# Designing a minibinder for a Thermoplasmatota ferritin family protein

How can a small protein grip a surface that is both oily and charged? The target, a ferritin family protein from a Thermoplasmatota archaeon, offers a mostly helical site where tyrosines lie among acidic, basic and polar side chains. A binder must cover the rings while replacing the hydrogen bonds that nearby groups make with water.

Target sequence: MVKEFTEKDISKLKLEDILSFAAKSEIEAQHLYEKISKINRDASLETLVDRLIDEEKSHERKIRSMFNDFFPEKEIGEFDVDKDDFSDITEIKDEDNGVKEDNGVKALLEIAIEKEKRASEFYRTLSEEVDDKDAVSNLLSYLAYMENEHHSLLQKELSGRK

Starting binder sequence: RRLRLLFRAPAHFKGWTEKSLMRFAAFASDEVVEEIKENPSAEDREELEEALAELREFVRRQIEELRRERAQ

Modelled complex:
Amino acid sequence: MVKEFTEKDISKLKLEDILSFAAKSEIEAQHLYEKISKINRDASLETLVDRLIDEEKSHERKIRSMFNDFFPEKEIGEFDVDKDDFSDITEIKDEDNGVKEDNGVKALLEIAIEKEKRASEFYRTLSEEVDDKDAVSNLLSYLAYMENEHHSLLQKELSGRK
Amino acid sequence: RRLRLLFRAPAHFKGWTEKSLMRFAAFASDEVVEEIKENPSAEDREELEEALAELREFVRRQIEELRRERAQ
Repeated sequence: MVKEFTEKDISKLKLEDILSFAAKSEIEAQHLYEKISKINRDASLETLVDRLIDEEKSHERKIRSMFNDFFPEKEIGEFDVDKDDFSDITEIKDEDNGVKEDNGVKALLEIAIEKEKRASEFYRTLSEEVDDKDAVSNLLSYLAYMENEHHSLLQKELSGRK
Repeated sequence: RRLRLLFRAPAHFKGWTEKSLMRFAAFASDEVVEEIKENPSAEDREELEEALAELREFVRRQIEELRRERAQ
């Protein structure tokens, strides 16, 4: 069952957990785009995917830098919860390395589009919940905008494949 | 240059609050300033200054749009 973003669930998250979730989301996006790049034959999509990978890496670096500023003696890691809050939302499936059809690329694009939409909503909600940390809230708002841009670019690419 | 392109997608703010928009603007402004520090050529500096002006105007328009939607 997909857990909705609620004020009560998010209000219990600590800054450390929020930044860890953000980094995980950016890393998951990088992996998804790398899968697309491995099977894609279209030059236009390859250019877009290369750009998106670079941007997600830049986002990850910004998140890690902020984490190190707040928690210099800790290492960022996966959010270690026995809950299924974020993994259910992403629904990224690593079926196999053998997706080779145009339908395989289209399927991965649809997954990426949904992931970017959910990431944007996630970042916007978190930005509002951590309102007492200006630097973090500002970064999260920026990430929400950027993930909307990624969503828009992927939507246009998918539409053009008809 | 990439930042300037991003500031032209008002649909990305659908459902946002004025406060969230201002937080985006604060971060985006800092990113433009950081870009200036890394690339100090006169042509790049002028282009980045124009990007800051465009960001301010874009944000102003989006705040007005959000207020119009709430008055609906």

The 72-residue binder approaches with an N-terminal loop and its first helix. All structures and outcomes here are computed, and none comes from an assay. Each step makes swaps in the parent, the best design so far, and is compared with it.

## 1. What do R8F and R23N do together?

The pair is predicted to impair binding, and the parent stays. In the parent, binder R8 only grazes target Y145, whereas R23 forms salt bridges with target D131 and D134 and hydrogen bonds with S137 and N138. The variant cannot be placed reliably, but short, neutral asparagine is unlikely to replace those links.

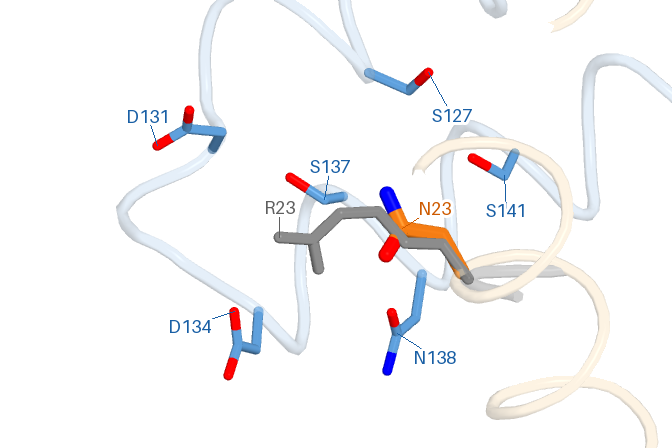
R23N near target D131, D134, S137 and N138, with the old side chain gray, the new one orange and target residues blue. Each close-up shows one of several predicted models, with close polar atoms joined by dashes; the text follows the consensus of the predictions, so the two can differ.

## 2. How does the binder respond to F7Y and S20A?

It comes out behind in the prediction, so neither swap is kept. Loop residue F7 hydrogen-bonds to target Y145 through its backbone, and S20, in the first helix, bonds to target E128. Alanine lacks serine's hydroxyl, a possible cost, but the variant's position is too uncertain to tell.

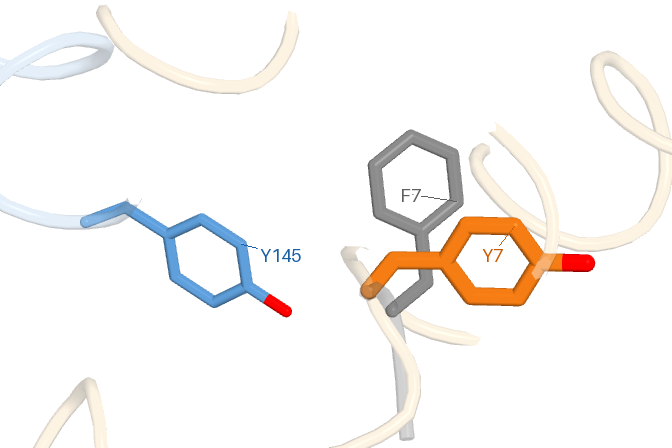
F7Y beside target Y145.

## 3. What about R8F alone?

This design is expected to be a stronger binder and becomes the parent. The new phenylalanine rests against target Y145, and binder A9 gains a backbone hydrogen bond to that tyrosine. An aromatic ring appears to suit this spot, which points to R23N as the liability in step 1.

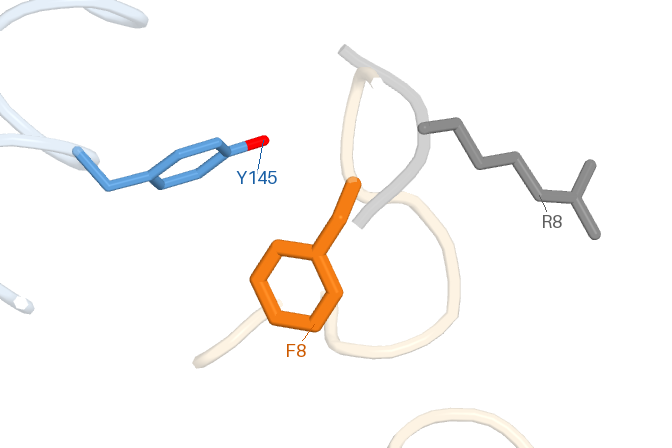
R8F beside target Y145.

## 4. What follows from W16L?

The predicted effect is strongly negative, and the swap is dropped. The loop's tryptophan lies across target R124, S141, A144 and Y145. Leucine offers less surface, which may matter in this parent's loop, though no dependable arrangement emerges to confirm it.

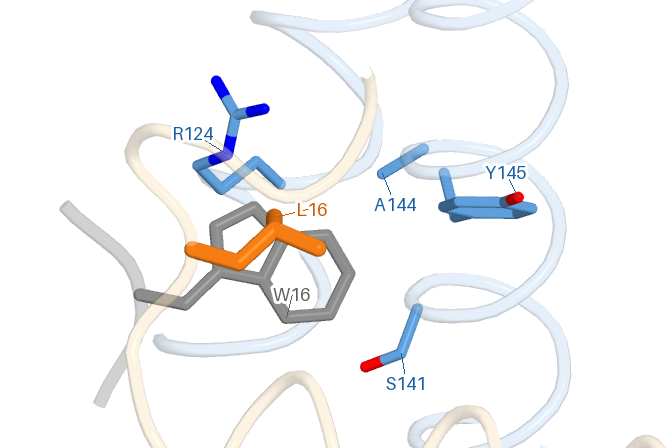
W16L with target R124, S141, A144 and Y145.

## 5. How do H12G and S20Q fare?

They are predicted to improve binding, and both carry forward. Binder H12 lies against target Y145 and E149 and bonds to N148 through its backbone, while glycine only brushes Y145 and N148. Meanwhile Q20 hydrogen-bonds to target R124 and E128, where serine makes little contact in this parent. Glutamine's reach or glycine's flexibility could be responsible.

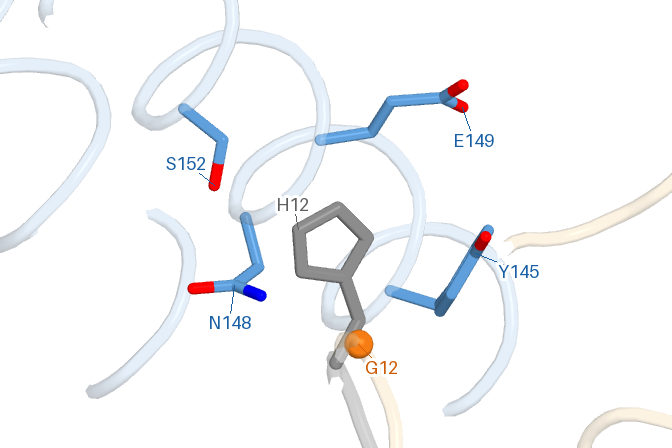
H12G near target Y145, N148 and E149.

## 6. What happens with R23N and A28M?

The variant is inferior by the score and is set aside. Binder N23 retains only a contact with target S137, giving up arginine's salt bridges and hydrogen bonds. M28 meets target Y142, as alanine already does. New hydrogen bonds from binder T17 to target E128, and from Q20 to the target R124 backbone, apparently cannot compensate.

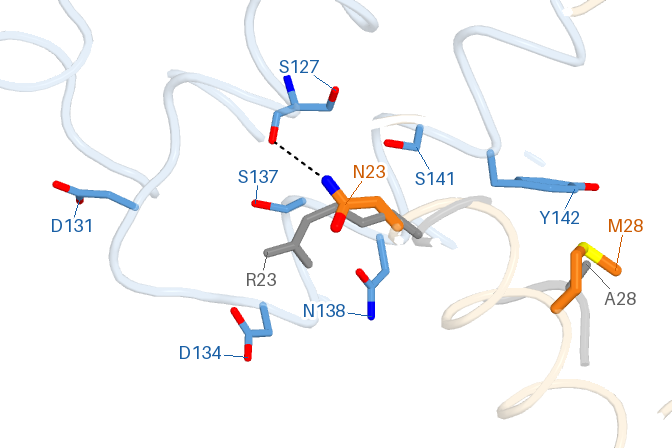
R23N and A28M with target D131, D134, S137, N138 and Y142.

## 7. What comes of L6R, R23N and E57R?

This combination is expected to be a much weaker binder, so the parent stands. N23 bonds to target S137 but again misses the aspartates. Binder R6 reaches target M146 and pairs with E55 near the like-charged R51, while binder R4 loses its own E55 salt bridge. Q20 loses its bond to target R124, and binder R57 stays off the interface. The missing R23 is a likely contributor.

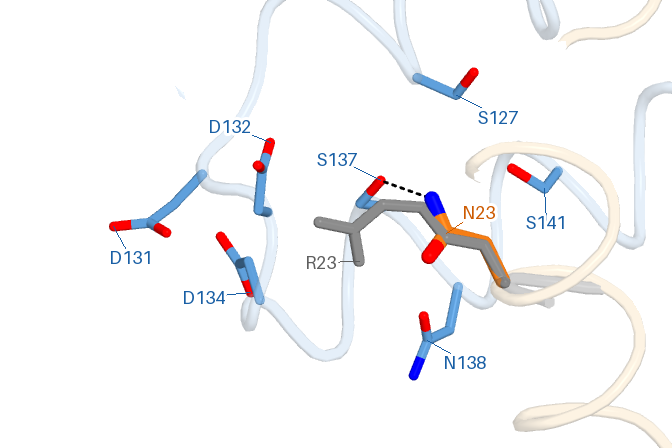
R23N with target D131, D134, S137 and N138.

## 8. Where do A9T, W16L and E54D lead?

The trio comes out ahead in the prediction and forms the new parent. Binder T9 adds a backbone bond to target E149, and K14 gains one to target N148. L16 still covers target R124 and Y145, though no longer S141 or A144. Q20 trades its earlier bonds for one to the R124 backbone, and D54, in the second helix, makes no lasting contact. Given step 4, tolerance for leucine seems to depend on the surrounding residues.

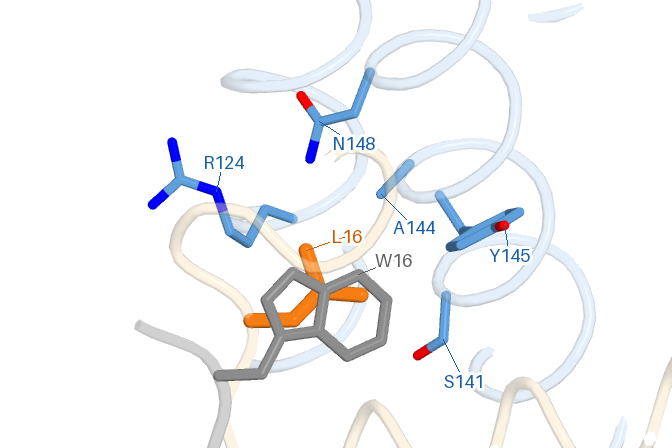
W16L among target R124, S141, A144 and Y145.

## 9. What is the effect of F7L, F24L and F27D?

They are predicted to impair binding severely and are discarded. Binder F7 is marginal, but F24 lies against target Y142 and Y145, and F27 against K62, N138, L139 and Y142. The variant has no trustworthy placement. Removing rings and putting a charge beside a nonpolar patch are plausible causes.

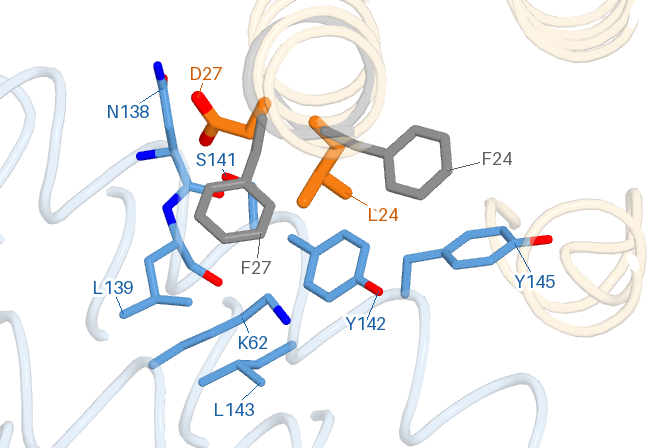
F27D and F24L, laid onto the parent's pose, near target K62, L139, Y142 and Y145.

## 10. How do L16S and E31D compare with the parent?

The predicted effect is negative, and neither is retained. Small, polar S16 leaves target Y145 and scarcely reaches R124, while binder Q20 shifts its hydrogen bonding to target E128. Binder D31 keeps the salt bridge to target K62 but loses glutamate's close packing. Either shortened side chain could contribute.

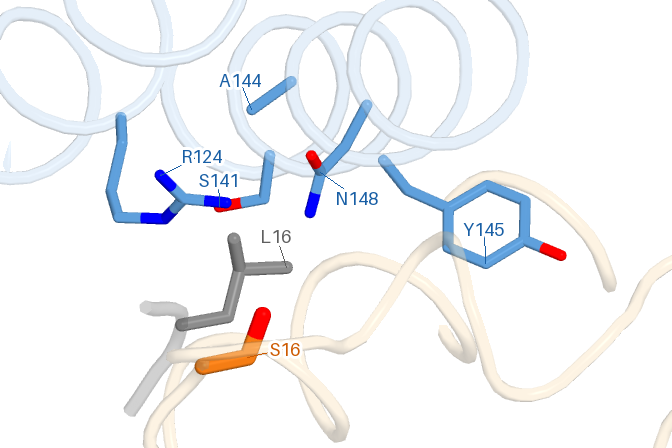
L16S near target R124 and Y145.

## 11. What do G12N and K19G bring?

The design falls far behind in the prediction, leaving the parent unchanged. Binder G12 bonds through its backbone to target N148, and K19 pairs with target D131. The variant's placement is unresolved, but glycine cannot form that salt bridge and may also loosen the first helix.

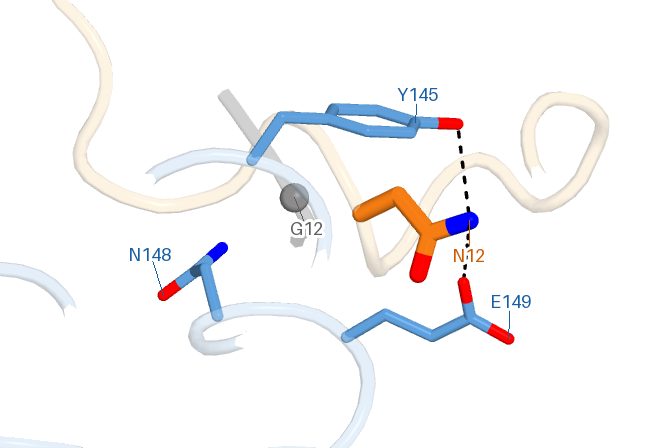
G12N beside target Y145, N148 and E149.

## 12. What results from G12D and L16R?

A much weaker binder is expected, and both swaps are dropped. They replace the glycine that bonds to target N148 and the leucine covering R124 and Y145. No reliable complex emerges, so repulsion is only an inference: binder D12 would sit near target E149, and R16 near target R124.

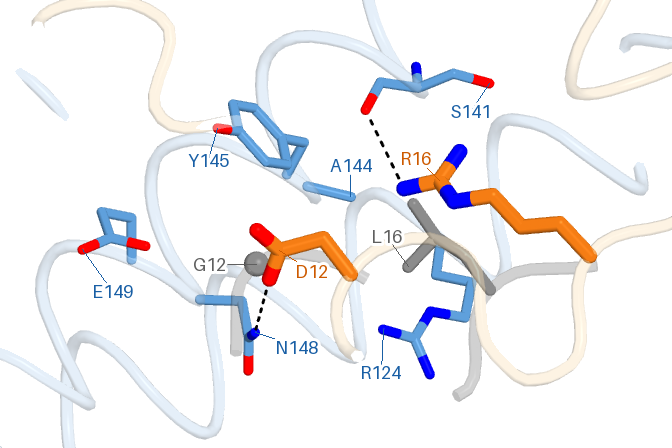
L16R and G12D with target R124, Y145, N148 and E149.

## 13. How does R23Y perform?

It is far inferior by the score and is not kept. Tyrosine lies against target S137, N138 and S141, but arginine's salt bridges and hydrogen bonds all disappear. This lone swap suggests that bulk cannot substitute for charge and hydrogen bonding here.

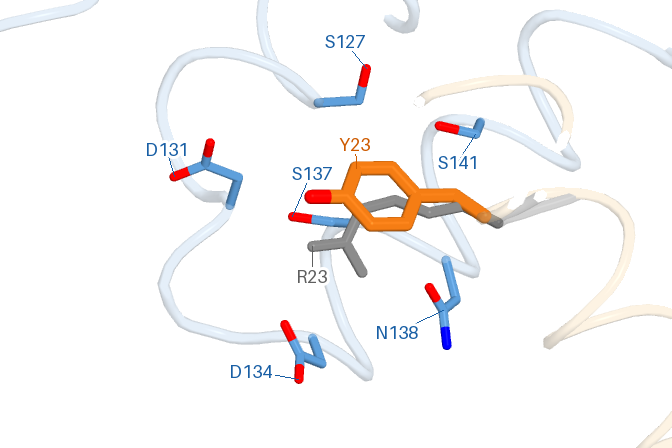
R23Y with target D131, D134, S137, N138 and S141.

## 14. What about R23K with F24Y?

The predicted effect is sharply negative, so the parent remains. Lysine preserves the charge facing target D131 and D134 but lacks arginine's broad hydrogen-bonding group. Binder Y24 adds a hydroxyl where phenylalanine meets target Y142 and Y145. With the variant's position uncertain, either could be the cause.

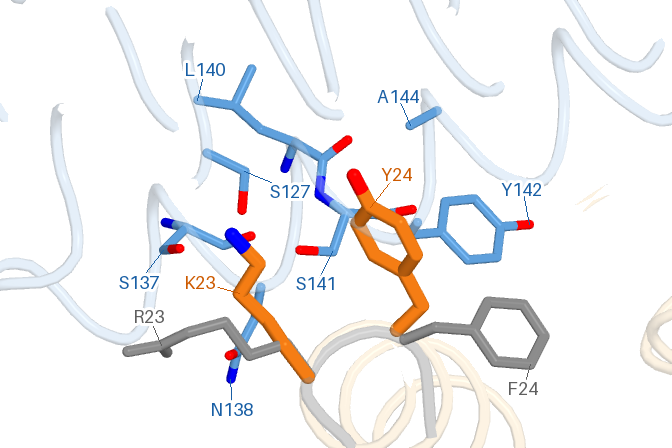
R23K and F24Y, laid onto the parent's pose, near target S137, N138 and Y142.

## 15. What do L6R and L21I change?

They are predicted to improve binding and are carried forward. Neither the loop position nor the helix position touches the target consistently, before or after, so contacts do not explain the gain.

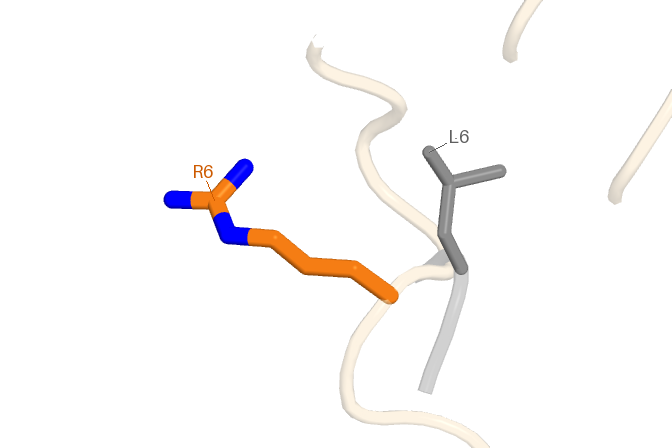
L6R, with no target residue close enough to draw.

## 16. How do A51D and F58L turn out?

The prediction is essentially level, and the parent is retained. Both sit in the binder's second helix. Position 51 stays clear of the target, and position 58 only skims target Y145 with either side chain.

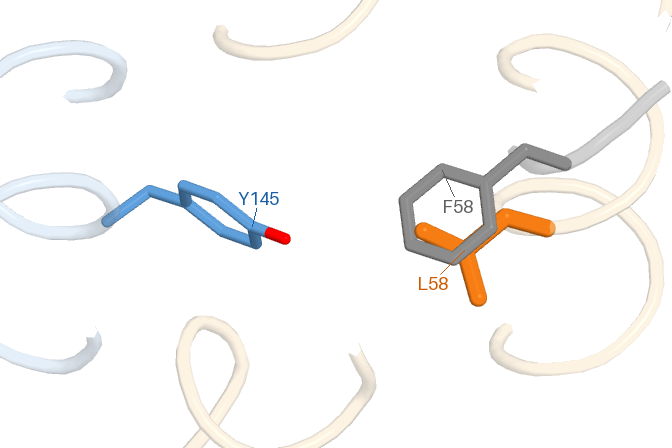
F58L near target Y145.

## What does this target want from a binder?

The best design comes from step 15 and carries L6R, R8F, A9T, H12G, W16L, S20Q, L21I and E54D. It is expected to be a far stronger binder than the start, with a confidently modelled interface.

Final binder sequence: RRLRLRFFTPAGFKGLTEKQIMRFAAFASDEVVEEIKENPSAEDREELEEALADLREFVRRQIEELRRERAQ

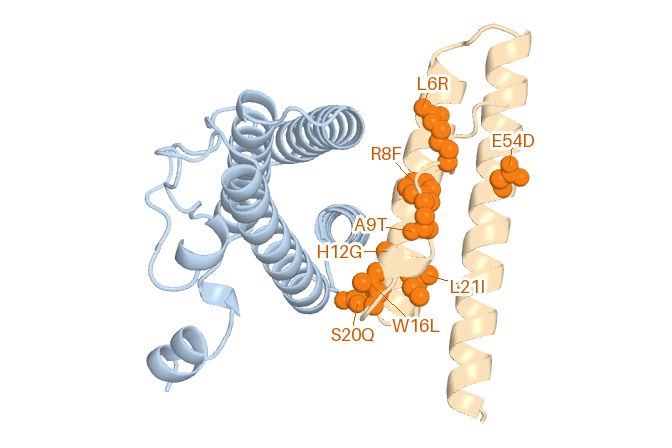
The final complex, with the target pale blue, the binder pale orange and side chains that differ from the start as orange spheres.

The predictions favor nonpolar cover for target Y142 and Y145, supplied by binder F8, F13, L16, F24, F27 and A28. Around it, they favor a loop whose backbone bonds to the target at T9, G12, K14 and G15, with Q20 bonding to the target R124 backbone. Charges should be complementary: binder R23 against target D131 and D134, K19 against D131, and E31 against K62.

The predictions argue most consistently against replacing R23. They also disfavor serine or arginine at binder position 16, asparagine or aspartate at 12, glycine at 19 and losing the phenylalanines at 24 and 27, although those swaps appear only in combinations.